# A nanobody against V-type ATP synthase subunit F

The starting design is a nanobody that lays its third binding loop, CDR3, along a strand of its target, V-type ATP synthase subunit F from Candidatus Methanosuratincola. All structures and outcomes here are model predictions, untested by experiment.

Target sequence: MKIFFVGSPQLADGYKIAGVDPIAVATEDDFLQALQSLASNEEAGIVLMDSDYASAVKGKVEKLKIRSKLPVFIEVPGRKTGAAVDLKAMISRIMGVNV

Starting nanobody: QVQLQESGGGLVQAGGSLRLSCAASERTLGRVTRGWFRQGPGKEREFAAAIIVLSGRTYYADSVKGRFTISRDNDKNTVYLQMNSLKPDDTAVYYCAATNAWGSAFVLKEEDYAYWGQGTQVTVSS

Structure prediction before any mutation:
């Protein structure tokens, strides 16, 4: 079971350091394509979504969340809400909830 | 560390075919996209083809479109480049590369690829 991040290149680097598999995107269409591909990926347990992208295509994201038992799709702060988020603590909490 | 290993290069007559393989040492590490780049004698390295491994979406340089086909075997963690109707101008060292980026904004540019193979020589004789 793996944790992926889909979002801006700027945030992707931070997630890579935290041991999350990042997918860097530049457009909302590529964001959606990546989520759709991960929805059918048997290795994907958790998909962290850049909130800046997820909010722009909210309706389509909600459809993915409803259809998918796994992976679990979780919105995380984008660049605009880039307060000091402890990524390791957040990831540990997410993993603990799913155990 | 991800290691990429190309194979299948060699000498072929014009009009012939070759299939290149790119095996990756591990399935998991940041390999959203696999690409092929090539460097001809006295030339700069140029984009040839790429595939987004997770979706199967492909990209080709205009110079190879219709003649080259990129494909994947996710079970073997391997990407292939089928090269048909080869021309002397296709003579080059072919490099396999990998990146964690998605879409045309990234996959065409060699600077966006983090992992590279050693290269395999393809020589097309007239």
């Amino acid at each position: 079971m793996k944790i992926f991040f889909v979002g801006s290149p700027q945030l992707a680097d931070g997630y890579k350091i935290a041991g999350v598999d990042p997918i860097a995107v530049a457009t909302e269409d590529d964001f959606l394509q990546a989520l759709q591909s991960l929805a059918s990926n048997e290795e994907a347990g958790i998909v962290l979504m850049d909130s800046d992208y997820a909010s722009a295509v909210k309706g389509k994201v909600e459809k993915l969340k409803i259809r998918s038992k796994l992976p679990v799709f979780i919105e995380v702060p984008g660049r605009k809400t880039g307060a000091a988020v402890d990524l390791k603590a957040m990831i540990s909490r997410i993993m603990g909830v799913n155990v | 560390q991800v290691q990429l290993q190309e194979s299948g290069g060699g000498l072929v007559q014009a009009g012939g075919s070759l299939r290149l393989s790119c095996a990756a040492s591990e399935r998991t590490l940041g390999r959203v996209t696999r690409g092929w780049f090539r460097q001809g004698p006295g030339k700069e390295r140029e984009f040839a083809a790429a595939i987004i491994v997770l979706s199967g979406r492909t990209y080709y340089a205009d110079s190879v479109k219709g003649r080259f086909t990129i494909s994947r075997d996710n079970d073997k963690n391997t990407v292939y480049l089928q090269m048909n109707s080869l021309k002397p101008d296709d003579t080059a060292v072919y490099y396999c590369a990998a990146t964690n980026a998605w879409g045309s904004a990234f996959v065409l540019k060699e600077e966006d690829y983090a992992y590279w193979g050693q290269g395999t020589q393809v020589t097309v004789s007239s």

Numbering is sequential along each chain and follows no antibody scheme. In CDR3, Asn100 and Trp102 make backbone hydrogen bonds with target Ala24. The Trp102 side chain lies between that strand and a target helix, while binder Phe106 covers target Pro9, Val25 and Ala26. In CDR1, Arg27 forms a salt bridge with target Glu43, Thr28 rests on target Lys2, and Val32 meets target Ile23. In CDR2, Arg57 hydrogen-bonds to target Gln33.

Each design is made by editing the running best, initially this nanobody.

## The loops around the target strand

The first design changes Gly30 to Ser, Ala101 to Phe, Trp102 to Phe and Phe106 to Tyr. Gly30 has no lasting contact and Ala101 grazes target Ala24. Trp102 packs against target Ile23, Asp30, Gln33 and Ala34, and Phe106 covers the patch around target Pro9. Upon these edits, the complex is predicted to form far less readily. Phe101 reaches target Pro9 and Ala26, and Phe102 keeps the tryptophan's partners, but Tyr106 only skims the surface. The nanobody shifts, gaining salt bridges to target Lys16 and Asp21 while losing its Val32 packing and Asn100 backbone bond. The new charge pairs apparently cannot repay the disturbed fit.

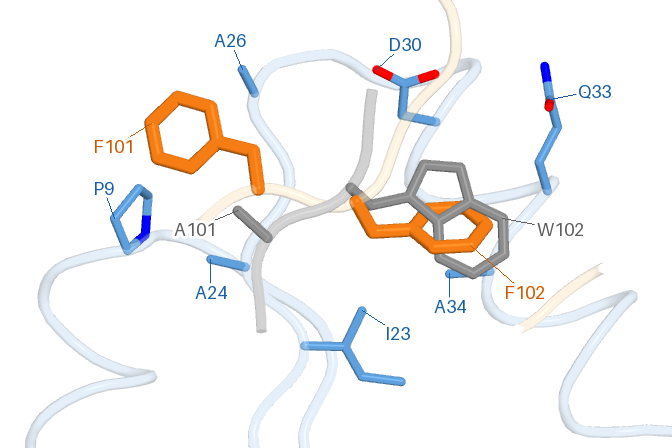
Trp102 to Phe and Ala101 to Phe near target Pro9, Ile23, Ala24 and Gln33, with old side chains gray, new ones orange and target residues blue. Here and below, any dashes link polar atoms that lie close in one sampled model; the text counts only contacts that most of the models share.

The next edits are Leu54 to Trp and Tyr115 to Phe. Leu54 lightly touches target Ile23, Ser37, Leu38 and Asn41, and Tyr115 brushes target Lys16. Incorporating the pair is expected to reduce affinity sharply. No reliable binding arrangement emerges. Tryptophan may be too large for the space beside the helix, though the lost tyrosine hydroxyl could also matter.

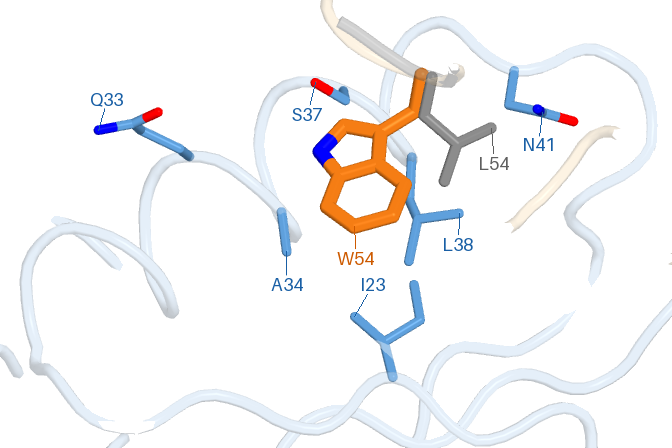
Leu54 to Trp, overlaid on the earlier pose beside target Ile23, Ser37, Leu38 and Asn41.

Leu29 to Pro alters a CDR1 residue with no persistent target contact. Predicted affinity after this edit stands above that of the running best. Proline makes no steady contact either, so contacts do not explain the gain. Its ring restricts the backbone and may hold the loop in a useful shape. Pro29 is carried forward.

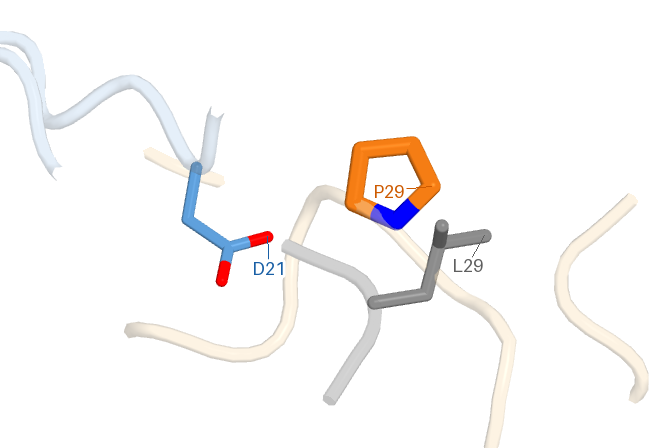
Leu29 to Pro near target Asp21.

Ala101 to Trp enlarges a side chain that just reaches target Ala24. Upon this edit, the modelled complex forms much less readily. Trp101 covers target Pro9, Ala24 and Val25, but binder Phe106 loses its hold on that same proline and valine. The two large rings seem to compete for one patch.

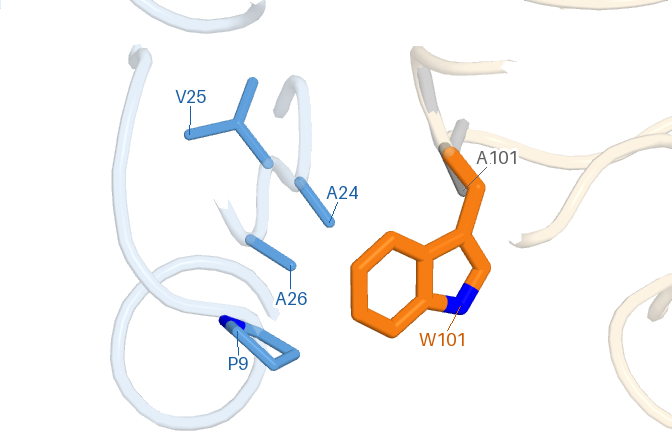
Ala101 to Trp beside target Pro9, Ala24, Val25 and Ala26.

Another design combines Ala101 to Trp with Thr28 to Leu, Leu54 to Val and Ser55 to Tyr. The old contacts are all light: Ala101 with target Ala24, Thr28 with target Asp21, and the CDR2 pair around target Ser37. Incorporating these edits is predicted to reduce affinity greatly. The nanobody cannot be placed with confidence. Trp101 again has Phe106 as a possible rival, but no single edit can be blamed.

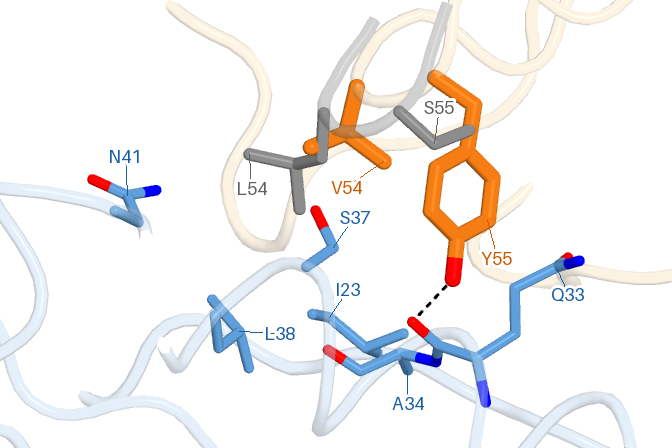
Ser55 to Tyr and Leu54 to Val near target Ile23, Gln33, Ser37 and Leu38.

Ala101 to Trp is next joined by Arg31 to Asp, Asn100 to Phe and Phe106 to Leu. Arg31 sits near the like charge of target Lys2, Asn100 rests on target Pro22, and Ala101 and Phe106 keep their starting contacts. Computed affinity after these edits stands above that of the running best, and all four are carried forward.

Phe100 retains the backbone bond and spreads across target Pro9, Ala12, Asp13, Pro22 and Ala24. Trp101 covers target Pro9, Ala24, Val25 and Ala26, while Leu106 only brushes the last of these. Binder Leu54 also settles against target Leu38. A plausible reading is that the smaller residue at 106 leaves the patch to tryptophan. Asp31 has no steady partner but may relieve repulsion, although binder Arg27 now lies near target Lys2 instead.

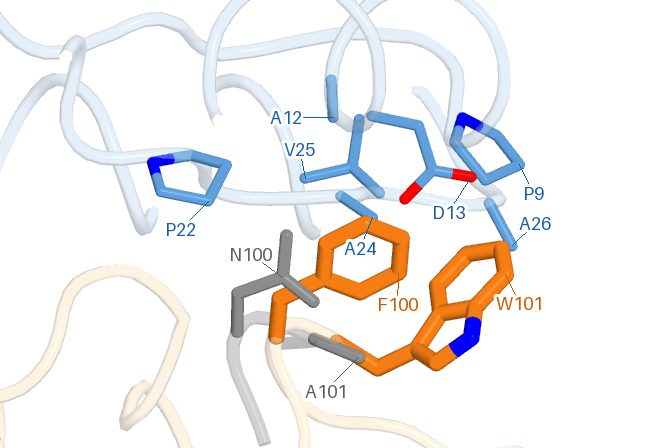
Asn100 to Phe and Ala101 to Trp with target Pro9, Ala12, Asp13, Pro22, Ala24 and Val25.

The following design changes Pro29 to Leu, Gly30 to Ser, Phe100 to Asn and Trp101 to Ala. Pro29 now rests on target Asp21, Gly30 grazes target Pro22, and both aromatic rings span target Pro9 and the strand. Upon these edits, the complex is predicted to form far less readily. There is no dependable pose to inspect, but with Phe106 already gone, removing both rings probably leaves the patch bare.

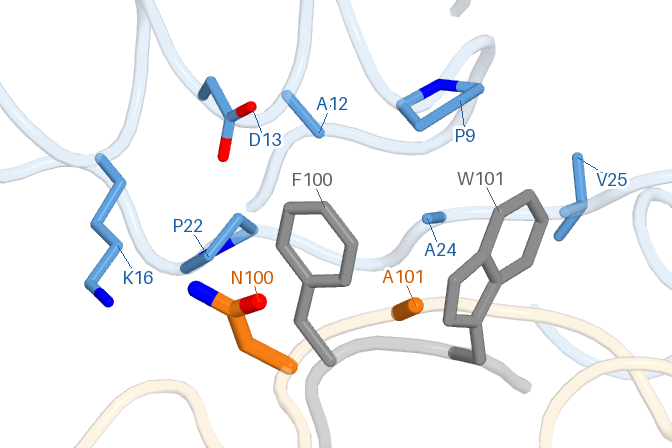
Phe100 to Asn and Trp101 to Ala, overlaid on the earlier pose with target Pro9, Pro22, Ala24 and Val25.

## CDR1 and the target's charged edge

Arg27 to Tyr is paired with Gly103 to Lys. Arg27 lies near target Lys2, and Gly103 just meets target Asp30. Incorporating both is expected to reduce affinity steeply. The binding arrangement becomes uncertain. Although lysine could in principle pair with aspartate, the loop may need glycine's small size or backbone freedom. The edit at 27 may also contribute.

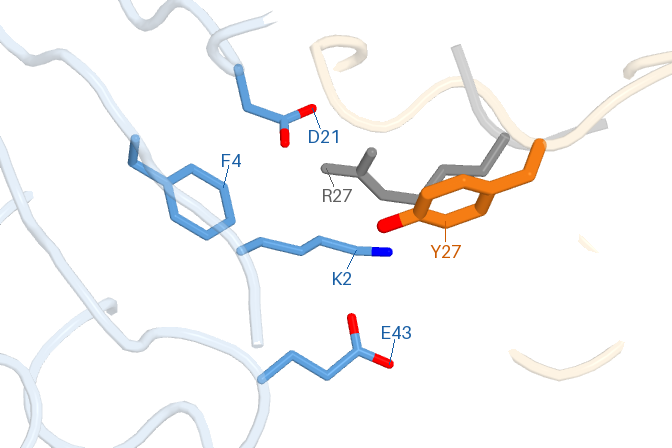
Arg27 to Tyr, overlaid on the earlier pose near target Lys2, Phe4, Asp21 and Glu43.

Arg27 to Ser removes the same charge, this time alongside Val32 to Tyr, which replaces a residue packed against target Ile23. Predicted affinity after these edits stands far below that of the running best. Again no trustworthy pose is found. A tyrosine ring may not fit where the compact valine meets the strand.

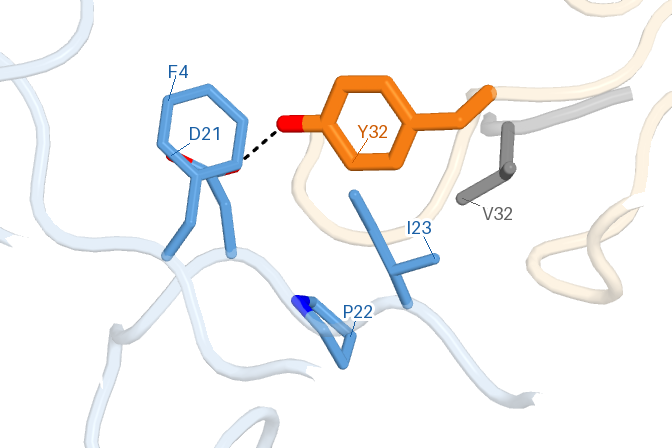
Val32 to Tyr near target Phe4, Asp21, Pro22 and Ile23.

The next design changes Arg27 to Tyr, Pro29 to Trp, Gly30 to Leu and Trp101 to Met. The old CDR1 residues face target Lys2, Asp21 and Pro22, respectively, and Trp101 covers the patch around target Pro9. Upon these edits, the modelled complex forms much less readily. The enlarged CDR1 packs against target Lys2, Lys16, Asp21 and Pro22. However, Met101 misses target Val25 and Ala26, and Phe100 trades target Pro9 for Lys16. Added contact at the edge seems a poor exchange for central packing.

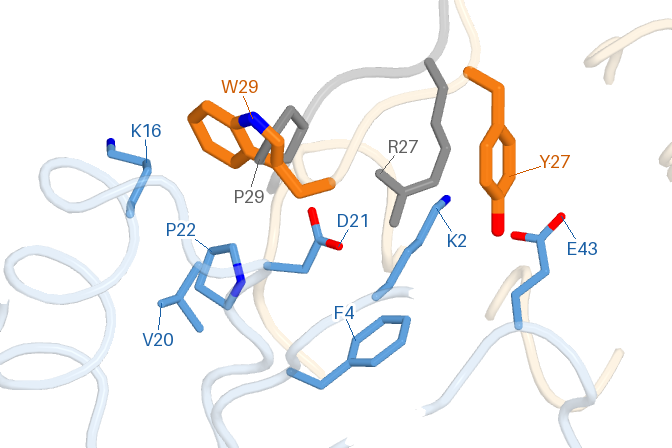
Pro29 to Trp and Arg27 to Tyr with target Lys2, Lys16, Asp21 and Pro22.

Arg27 to Ser, near target Lys2, is now combined with Ser55 to Thr, at a light contact with target Ser37. Incorporating them is predicted to reduce affinity. Ser27 hydrogen-bonds to the lysine, and Thr55 keeps the same light touch. Replacing a like charge with a hydrogen bond looks favorable, so the contacts leave this loss unexplained.

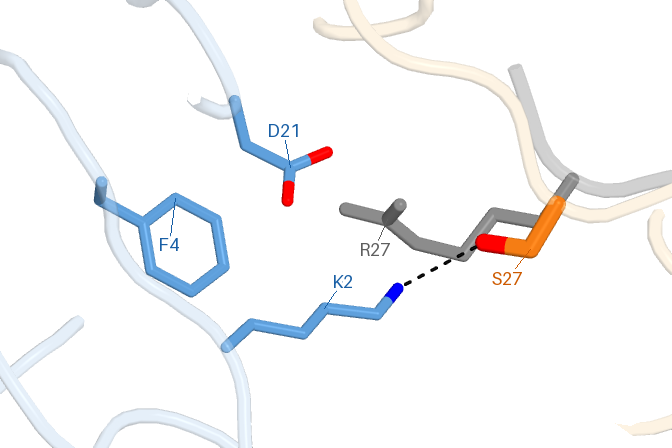
Arg27 to Ser beside target Lys2, Phe4 and Asp21.

## The target helix and the interface rim

Arg27 to Tyr next accompanies Trp102 to Met. Arg27 neighbors target Lys2, while Trp102 lies against target Ile23, Asp30, Gln33, Ala34 and Ser37. Computed affinity after these edits stands far below that of the running best. Tyr27 meets target Lys2 and hydrogen-bonds to target Asp21. Met102 keeps the backbone bond but loses target Asp30 and Ser37. A thin, flexible chain probably cannot cover the helix as the broad indole ring does, though this edit is not tested alone.

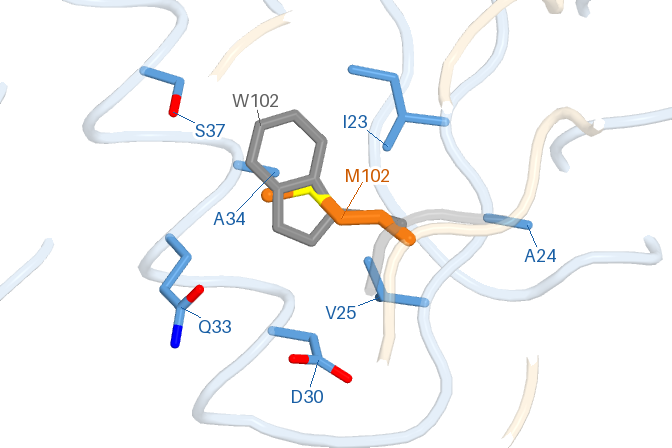
Trp102 to Met with target Ile23, Asp30, Gln33, Ala34 and Ser37.

Another design changes Arg27 to Tyr, Val32 to Ile, Ser104 to Ala and Tyr115 to Ala. The first three old residues sit by target Lys2, Ile23 and Asp30, respectively, and Tyr115 hydrogen-bonds to target Lys16. Upon these edits, the complex is predicted to form less readily. Tyr27 hydrogen-bonds to target Asp21 and Ile32 still meets target Ile23, but neither alanine holds a contact. The lost bond to the lysine is one possible cost.

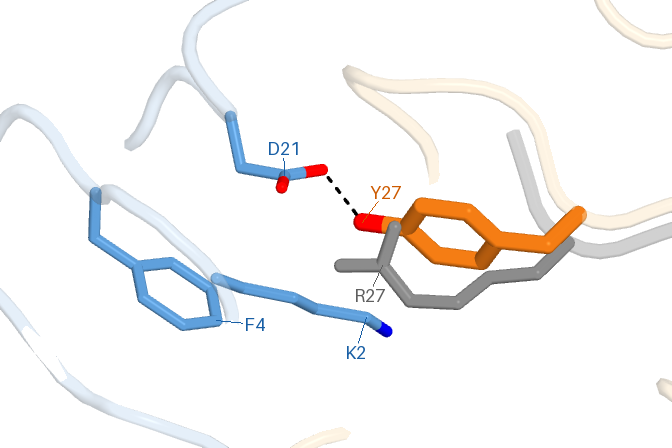
Arg27 to Tyr beside target Lys2, Phe4 and Asp21.

Ser104 to Tyr changes a residue that grazes target Asp30. Incorporating it is expected to reduce affinity. Tyrosine also only grazes the aspartate, so the extra bulk buys no new packing, and the contacts offer no clear cause for the decline.

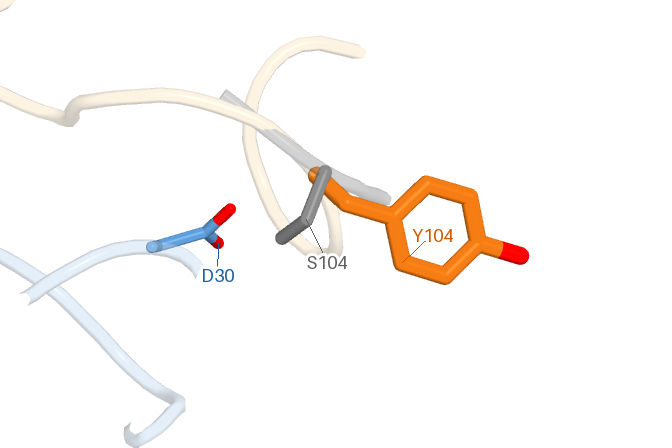
Ser104 to Tyr near target Asp30.

Ser55 to Asn and Leu106 to Arg alter light contacts with target Ser37 and Ala26, respectively. Predicted affinity after these edits stands above that of the running best, and both are carried forward. Asn55 brushes target Gln33 as well as Ser37, while Arg106 has no lasting partner. The longer amide may suit the polar helix surface, or an exposed position 106 may prefer a charged residue. These small contact changes cannot settle which edit helps.

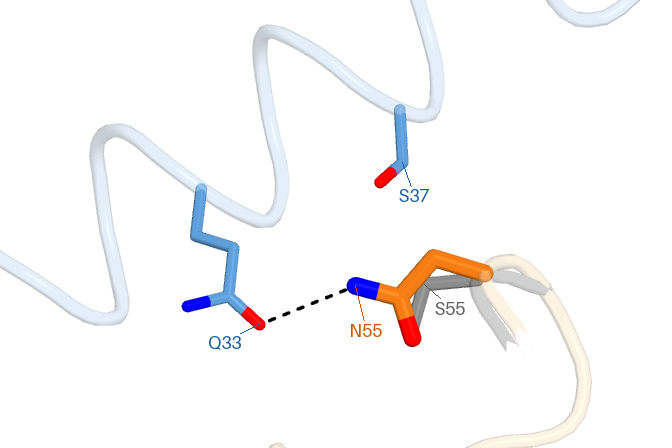
Ser55 to Asn beside target Gln33 and Ser37.

## The surface between target Pro9 and Pro22

Pro29 to Ser is paired with Phe100 to Asn. Pro29 rests on target Asp21, and Phe100 bridges the target strand and the helix bearing Pro9. Upon these edits, the modelled complex forms less readily. Ser29 contacts target Asp21 and Pro22, but Asn100 keeps only the backbone bond. The lost aromatic packing is a likely cause, perhaps together with a looser CDR1.

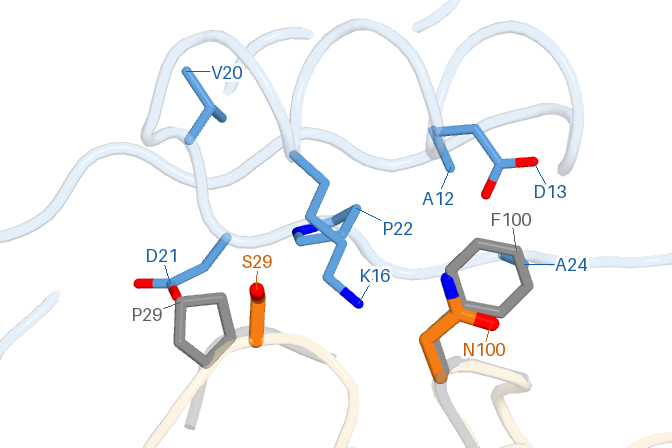
Phe100 to Asn and Pro29 to Ser with target Ala12, Asp13, Asp21, Pro22 and Ala24.

Gly30 to Ile is combined with Trp101 to Met. Gly30 skims target Pro22, and Trp101 covers target Pro9, Ala24, Val25 and Ala26. Incorporating both is predicted to reduce affinity. Ile30 reaches target Lys16, but Met101 retains only target Ala24. Phe100 again exchanges target Pro9 for Lys16, and Trp102 loses target Ser37, which binder Leu54 picks up. Bulk at 30 may draw the nanobody off its seat, or methionine may underfill the patch; the two changes never occur apart.

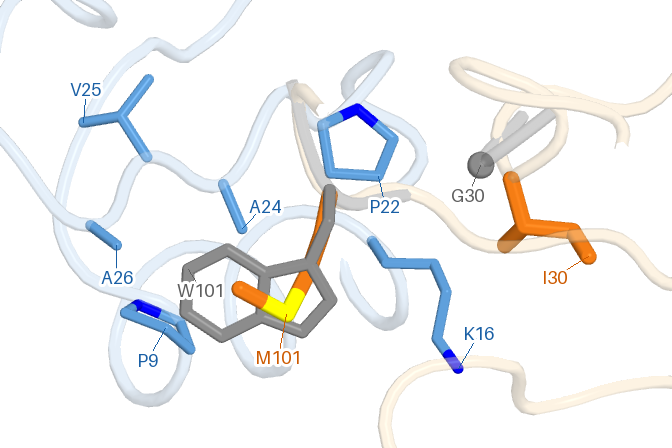
Trp101 to Met and Gly30 to Ile with target Pro9, Lys16, Pro22, Ala24 and Val25.

## The whole interface

The overall best design carries Leu29 to Pro, Arg31 to Asp, Ser55 to Asn, Asn100 to Phe, Ala101 to Trp and Phe106 to Arg, the last by way of leucine. It is predicted to bind far better than the starting nanobody, and its interface is modelled with confidence.

Best design: QVQLQESGGGLVQAGGSLRLSCAASERTPGDVTRGWFRQGPGKEREFAAAIIVLNGRTYYADSVKGRFTISRDNDKNTVYLQMNSLKPDDTAVYYCAATFWWGSARVLKEEDYAYWGQGTQVTVSS

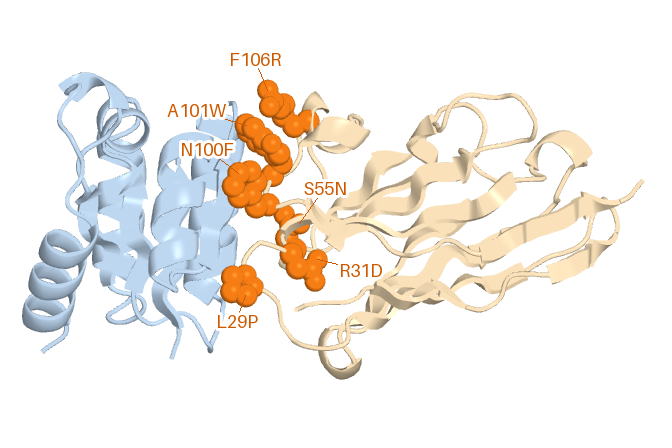
The whole complex, with the target pale blue, the nanobody pale orange and side chains that differ from the start as orange spheres.

The predictions favor a binder that pairs its CDR3 backbone with target Ala24 and surrounds those hydrogen bonds with broad aromatic side chains. Phe100 spans target Pro9 and Pro22, Trp101 covers the nonpolar patch of target Pro9, Val25 and Ala26, and Trp102 lies between target Ile23 and the neighboring helix. Trp101 is favored only in designs where Phe106 has been replaced.

Around this core, the favored binder has proline at 29, modest hydrophobic residues at 32 and 54, polar or charged residues at 55 and 106, and Tyr115 hydrogen-bonded to target Lys16. It keeps Arg27 despite the nearby target lysine, although that arginine is only ever replaced alongside other edits. The predictions disfavor designs that shrink the central rings, crowd two rings onto the patch shared by 101 and 106, or add bulk at binder positions 30, 32, 54, 103 or 104. Most of these warnings rest on combined edits, but they suggest that extra contacts at the rim do not repay lost packing at the center.